The target is an N-acetyltransferase from Persicobacter, possibly a single domain of it: MMEKRKIEQIHPVLCHRIRQQVMWPDQPLSFVQLDQDEEGIHHGYYTEDKLVGVLSWFFEDGKAQFRKFAVLPEFQSKGIGTELLTYGLDEMRRLSVKQVWCNARIEKSDFYTRFGLERTTERFQRKGKEYVIMRMNLT

The starting design is a 69-residue minibinder: MKEFEFNLDFFGTPEFKKLYKKVRKAYREKFESADDKGNEKLLNKARKEWRYEYSPFRTLYIKYKLKKK

The two are predicted to dock like this:
């Protein structure tokens, strides 16, 4: 089978169903639509014209937050998430973003440390899940 | 495509803001309509059009907004 991988900037509408399917399958589509979507940069990972992973970036005060990092279950553990975050971080560097940050699920936060993000002491809970804020200066 | 001397100050003009709002609305409607119908062919067509013709422009606009801060 011929597989063609690529990451591109996509319109936020393309992100919504994957966000719902992967992160909040029991919530309406509106739950995963963000007020900031039209002002963000959204990346999609395609294989053979099928969108299989997404990551969104939002900007404030010279910082970029990434949110809604989702890969379809059947495509997980194949390096797609690593490629998406690597690509996005390179784009943030090209935009001269000073710092990136995210609200990371505690049990998945080790993944982000490999890219240079560090856990802060800020933790919170939402919808029964625990998060830690993670940050990285891009200089 | 016509060759212009590009000036980031254009992003601050009322002319740009009106055009940007209009184009953004048109693409939102195009994507939402195709998505509501489950029309994957229309979604991919809009995706390719948006990627090649508009997304680089959005990246420049975001860079402009970051520079203002």
């Amino acid at each position: 089978m011929m597989e063609k991988r690529k990451i591109e900037q996509i319109h936020p509408v393309l992100c919504h169903r994957i966000r719902q399917q992967v992160m909040w399958p029991d919530q309406p589509l509106s739950f995963v639509q963000l007020d900031q979507d039209e002002e963000g940069i959204h990346h999609g990972y395609y294989t053979e014209d099928k969108l299989v992973g997404v990551l969104s970036w939002f900007f404030e005060d010279g910082k970029a937050q990434f949110r809604k990092f989702a890969v379809l279950p059947e495509f997980q553990s194949k390096g797609i998430g690593t490629e998406l975050l690597t690509y996005g971080l390179d784009e943030m560097r090209r935009l001269s973003v000073k710092q990136v940050w995210c609200n990371a699920r505690i049990e998945k936060s080790d993944f982000y440390t490999r890219f240079g993000l560090e856990r802060t002491t800020e933790r919170f809970q939402r919808k029964g899940k625990e998060y830690v804020i993670m940050r990285m200066n891009l200089t | 495509m016509k060759e212009f001397e590009f000036n980031l100050d254009f992003f601050g003009t009322p002319e740009f803001k009106k055009l940007y709002k209009k184009v953004r609305k048109a693409y939102r409607e195009k994507f939402e309509s195709a998505d509501d119908k489950g029309n994957e062919k229309l979604l991919n067509k809009a995706r390719k059009e948006w990627r090649y013709e508009y997304s680089p422009f959005r990246t420049l606009y975001i860079k402009y907004k970051l520079k203002k801060k």

The target site includes a stretch from Glu8 to Leu14, the acidic Glu38, Glu39 and Asp49, and the hydrophobic Ile41, Phe59 and Leu95. The binder faces it with helices 2 and 3. All structures and binding outcomes here are computed, not measured.

## Round 1

Problem: What do R28E and F31D do in helix 2?

Solution: The variant is expected to be a much weaker binder, with no reliable placement. Binder Arg28 pairs with target Glu38, and Phe31 covers target His11, Val13 and Leu14. Acids probably repel the former site and suit the latter poorly.

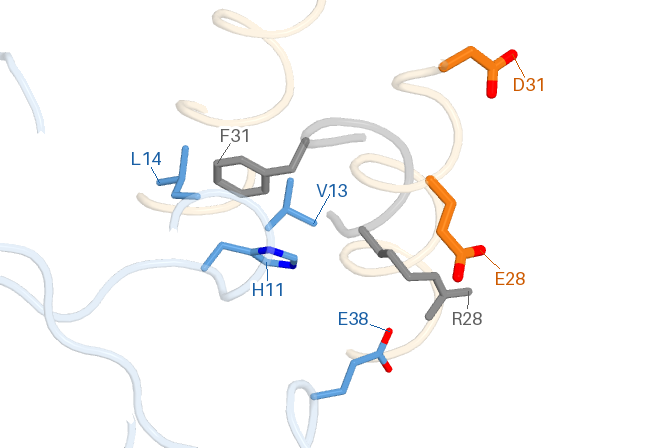
R28E and F31D overlaid on the earlier pose, with old side chains gray, new ones orange, and target His11, Val13, Leu14 and Glu38 blue. These views use one predicted model apiece and draw its polar contacts as dashes; the discussion ignores those that don't recur across predictions.

## Round 2

Problem: How do D35E, W50T and K65R fare?

Solution: Expect a much weaker binder. Binder Trp50 spans target Gln9, Ile10 and His11, while the small threonine reaches only Ile10. The other mutations preserve charge yet lose salt bridges to target Arg17 and Glu39.

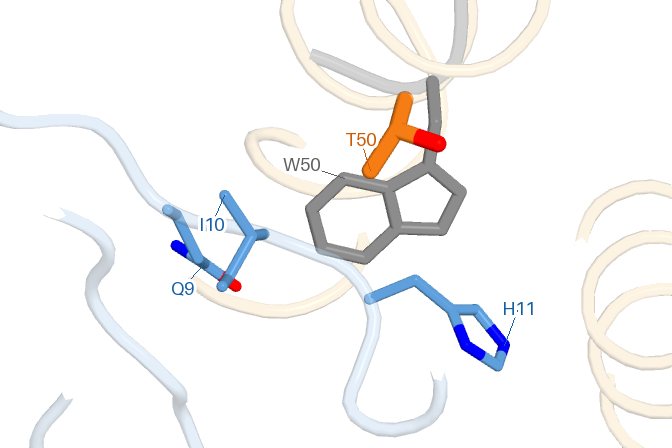
W50T beside target Gln9, Ile10 and His11.

## Round 3

Problem: What follows from R24H, R47I and R51Y?

Solution: A much weaker binder is expected, and its position is uncertain. The original arginines bridge to target Glu8, Glu38, Glu39 and Asp49, so lost charge pairing is a likely cause.

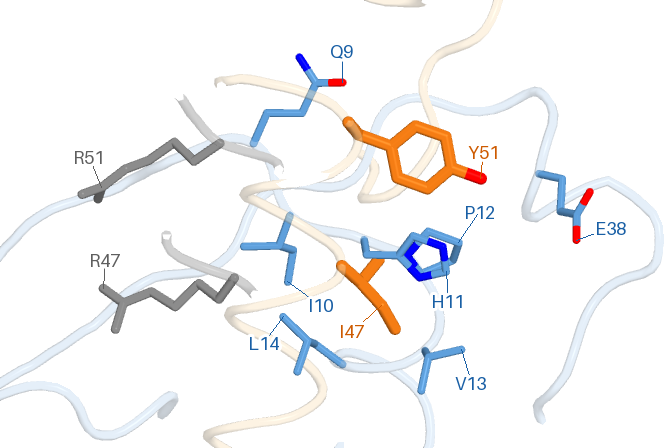
R47I and R51Y overlaid on the earlier pose, with target Gln9 through Leu14 and Glu38.

## Round 4

Problem: What about F31M, K48F and S55F?

Solution: This is expected to be a much weaker binder. Binder Met31 keeps the same partners, but Phe48 cannot form the salt bridge to target Asp49, and Phe55 loses serine's contact with target Gln9.

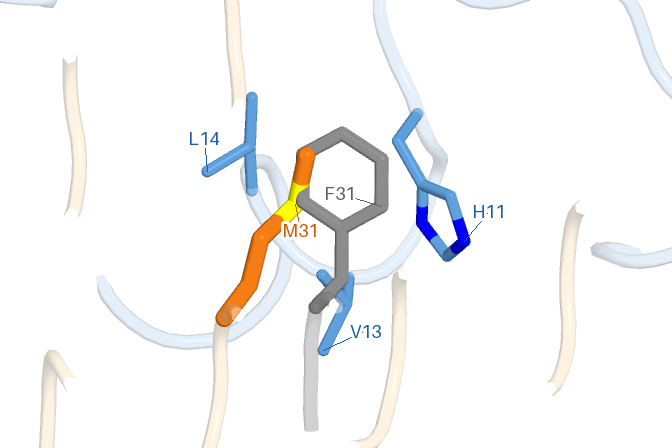
F31M beside target His11, Val13 and Leu14.

## Round 5

Problem: How do R28H and R47E affect binding?

Solution: The prediction is a much weaker binder that cannot be placed reliably. Binder Arg47 pairs with target Glu8 and Asp49, which would probably repel glutamate. Mostly neutral histidine is also unlikely to preserve the bridge to target Glu38.

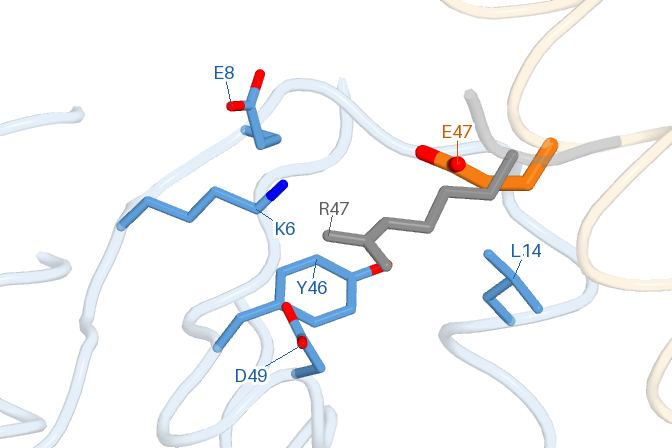
R47E with target Lys6, Glu8, Leu14, Tyr46 and Asp49.

## Round 6

Problem: What happens with Y27F and F31M in helix 2?

Solution: Expect a weaker binder. Binder residue 27 still grazes target His11, and Met31 retains phenylalanine's partners, so these contacts do not explain the decline.

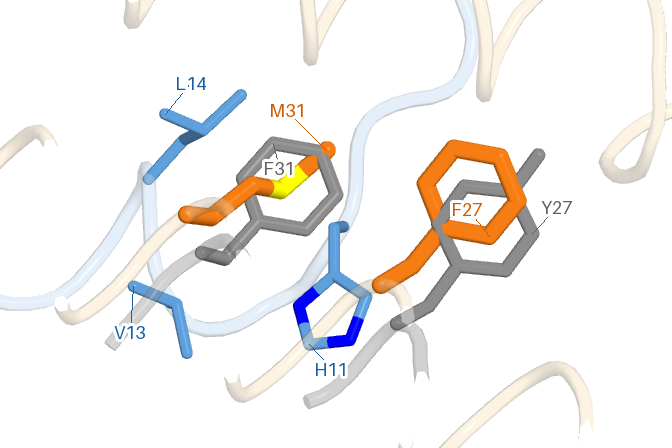
Y27F and F31M near target His11, Val13 and Leu14.

## Round 7

Problem: What do R24F in helix 2 and K69Q at the tail do?

Solution: The result is expected to be a stronger binder and replaces the start as the running best. Binder Phe24 gives up salt bridges to target Glu38 and Glu39, instead lying against His11, Pro12 and Glu38 with a backbone hydrogen bond to His11. Binder Gln69 adds hydrogen bonds to the target backbone at Asp61 and Gly62. Either mutation could be responsible.

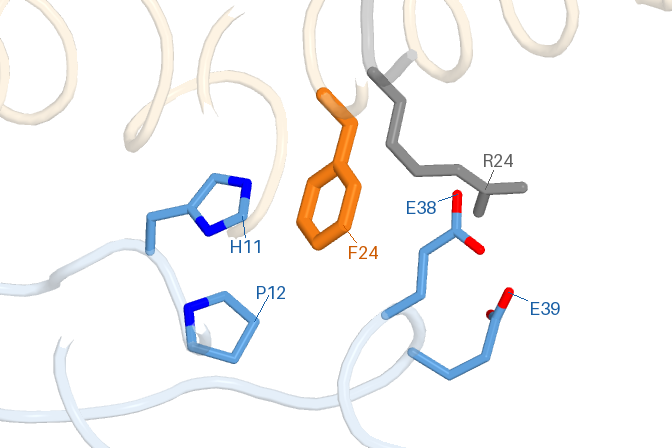
R24F with target His11, Pro12, Glu38 and Glu39.

## Round 8

Problem: How do R28Y, N44D and R58K compare with the running best?

Solution: They are expected to make a weaker binder. Binder Tyr28 additionally reaches target His16, but Asp44 puts a negative charge near target Asp49, whose bridge to binder Lys48 disappears. Lys58 also loses arginine's contacts with target Gln9 and Glu39.

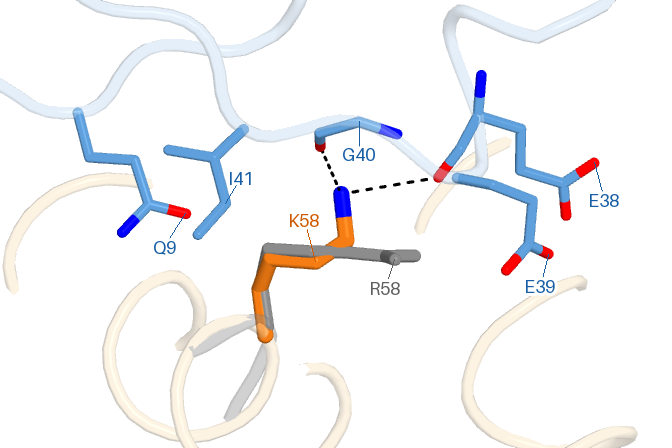
R58K with target Gln9 and Glu38 through Ile41.

## Round 9

Problem: What comes of F24Y and R47K?

Solution: A much weaker binder is predicted, with no trustworthy pose. Lysine may not span target Glu8 and Asp49 as arginine's broad tip does, or tyrosine's hydroxyl may fit poorly near target Pro12.

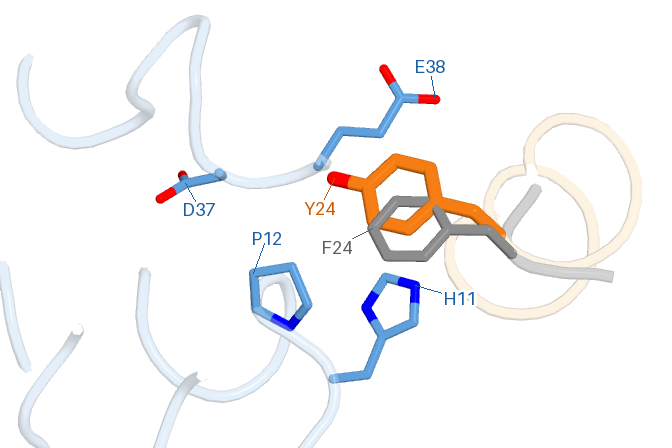
F24Y with target His11, Pro12, Asp37 and Glu38.

## Round 10

Problem: And F24H with L43E?

Solution: Expect a weaker binder. Binder His24 keeps the ring's contacts and adds a hydrogen bond to target His11, while Glu43 settles against target Leu14. Polar groups may cost more to strip of water here than they repay.

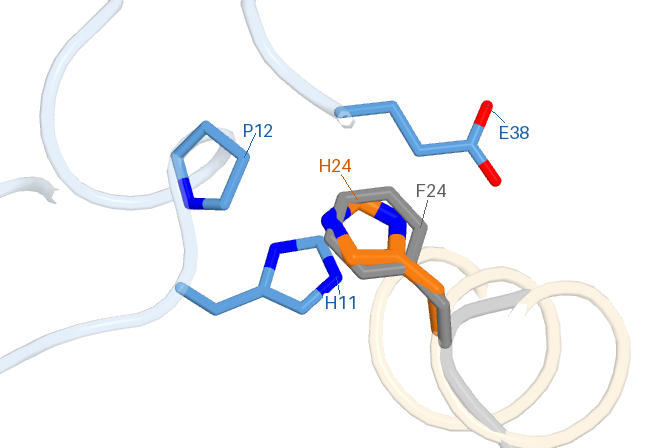
F24H beside target His11, Pro12 and Glu38.

## Round 11

Problem: How do F24H, Y27H and W50R fare?

Solution: This is expected to be a much weaker binder, its placement unresolved. All three original rings border target His11, and more polar replacements plausibly disrupt that packing.

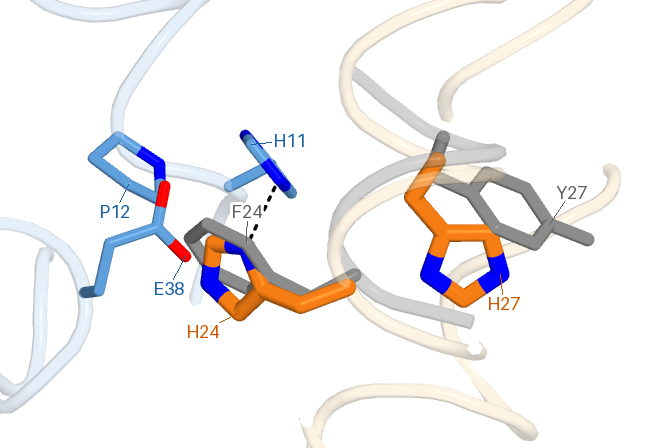
F24H and Y27H with target His11, Pro12 and Glu38.

## Round 12

Problem: What changes with S55R and Q69Y?

Solution: The prediction is a much weaker binder. Binder Arg55 loses serine's contact with target Gln9, perhaps through bulk. Tyr69 rests on the target's Glu60 to Gly62 but lacks glutamine's hydrogen bonds.

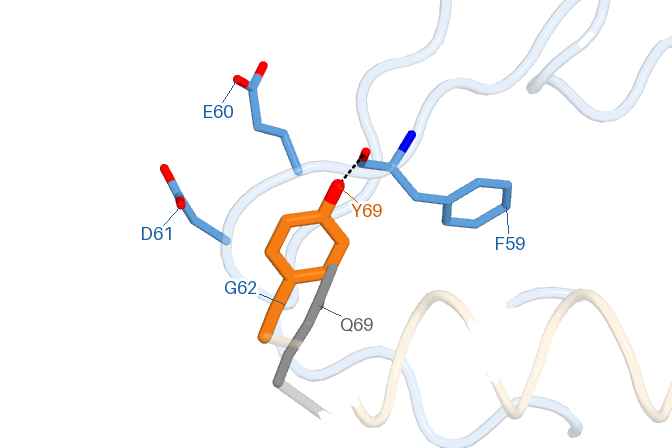
Q69Y beside target Phe59 through Gly62.

## Round 13

Problem: What about F24L and R47E?

Solution: A much weaker binder is expected. Binder Leu24 keeps the same partners, whereas Glu47 loses the bridges to target Glu8 and Asp49, and binder Lys48 also releases Asp49. The charge reversal is the likelier cause, though it is not tested alone.

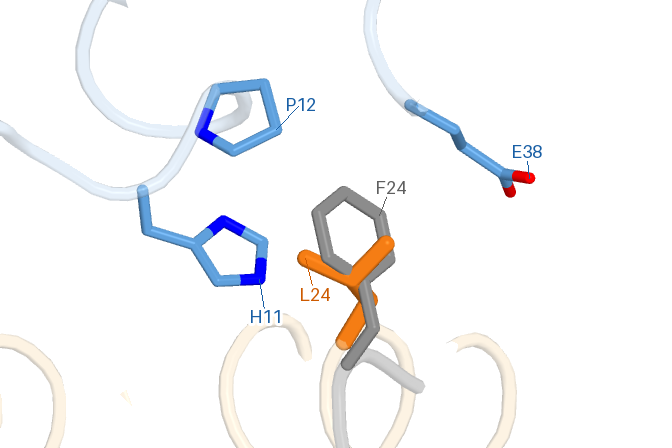
F24L beside target His11, Pro12 and Glu38.

## Round 14

Problem: What do E29K in helix 2 and S55A in helix 3 do?

Solution: Expect a stronger binder, and both mutations join the running best. Binder Lys29 makes no lasting target contact, and Ala55 meets target Gln9 as serine does. Contacts leave the gain unexplained, though alanine favors helices and added positive charge may suit this acidic site.

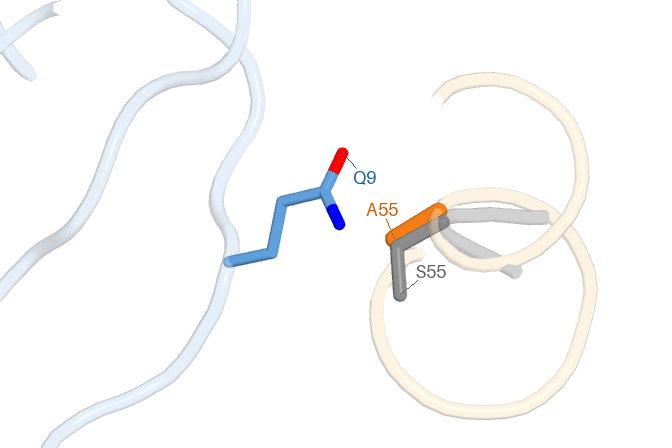
S55A beside target Gln9.

## Round 15

Problem: How do R58K and K68Q in helix 3 compare?

Solution: The variant is expected to be a weaker binder. Binder Lys58 still hydrogen bonds to the target backbone but loses arginine's bridge to target Glu39 and packing against Ile41. Binder position 68 has no steady partner either way.

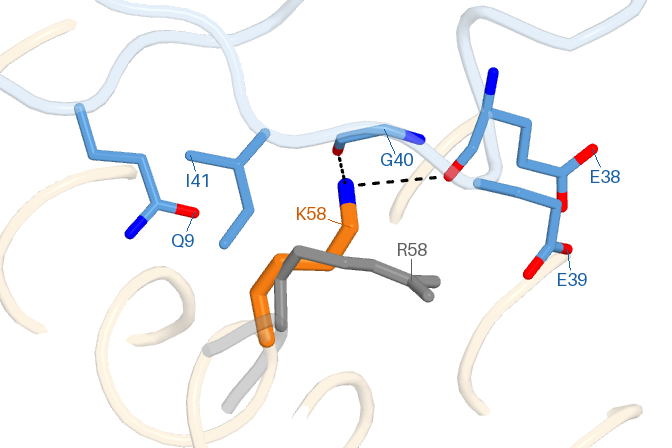
R58K near target Gln9 and Glu38 through Ile41.

## Round 16

Problem: What follows from F24W and Y61W?

Solution: A much weaker binder is predicted. Binder Trp24 keeps the packing but loses the backbone hydrogen bond to target His11, possibly because of its size. Trp61 gives up a glancing contact with target Glu39.

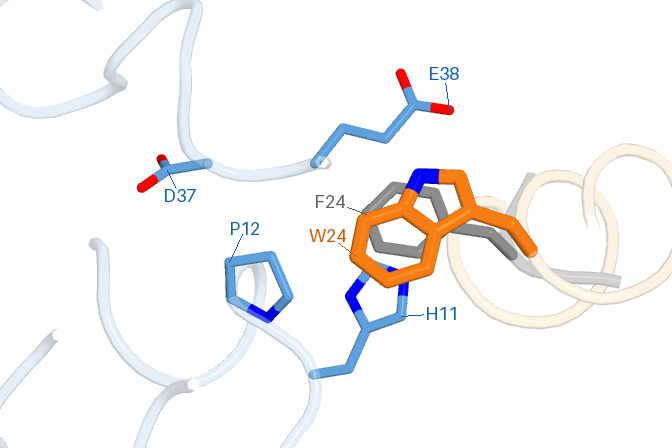
F24W with target His11, Pro12, Asp37 and Glu38.

## Round 17

Problem: What happens with F31L, R51A and I62Q?

Solution: This is expected to be a stronger binder and becomes the running best. Binder Leu31 still covers target His11, Val13 and Leu14. Ala51 gives up a bridge to target Glu8 but removes a positive charge near target Lys6, perhaps easing repulsion. Binder Gln62 holds target Ile41 and Phe59 and adds Leu95. No single mutation can be credited.

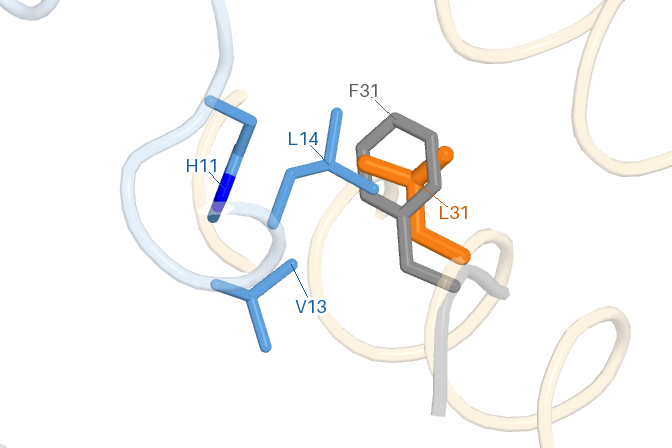
F31L beside target His11, Val13 and Leu14.

## Round 18

Problem: How do F11I in helix 1 and W50Y in helix 3 fare?

Solution: Expect a binder of about equal strength, so the running best stands. Binder position 11 stays off the interface, and Tyr50 keeps tryptophan's contacts with target Ile10 and His11, suggesting either ring serves.

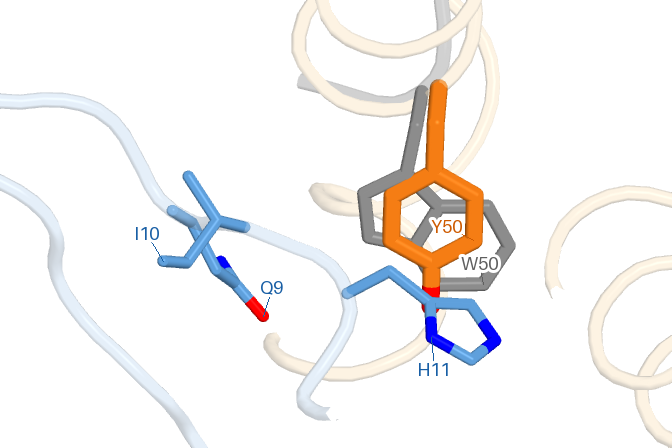
W50Y beside target Gln9, Ile10 and His11.

## What this target wants

The overall best carries R24F, E29K, F31L, R51A, S55A, I62Q and K69Q, and is expected to be a much stronger binder than the start: MKEFEFNLDFFGTPEFKKLYKKVFKAYRKKLESADDKGNEKLLNKARKEWAYEYAPFRTLYQKYKLKKQ

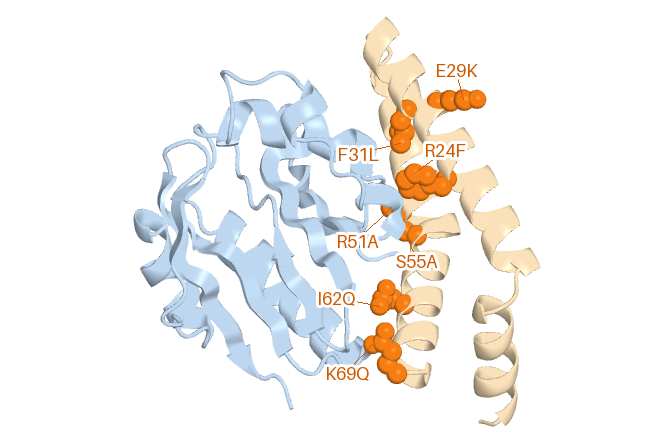
The final complex, with the target pale blue, the binder pale orange and mutated side chains as orange spheres.

Mutations always come in groups here, so preferences at single positions are inferences. The predictions favor hydrophobic cover for the target's Ile10 to Leu14: phenylalanine at binder position 24, leucine or phenylalanine at 31, and tryptophan or tyrosine at 50. They favor binder Arg47 and Lys48 facing target Asp49, with Arg47 also reaching Glu8, and binder Arg58 along the target backbone near Glu39. A small residue suits binder position 55 beside target Gln9, while glutamine fits at 62 against target Ile41 and Phe59, and at 69 against target Asp61 and Gly62.

The predictions disfavor designs that put acids near the target's acids, bulk at binder position 55, lysine at 47 or 58, methionine at 31, or a larger or more polar ring at 24.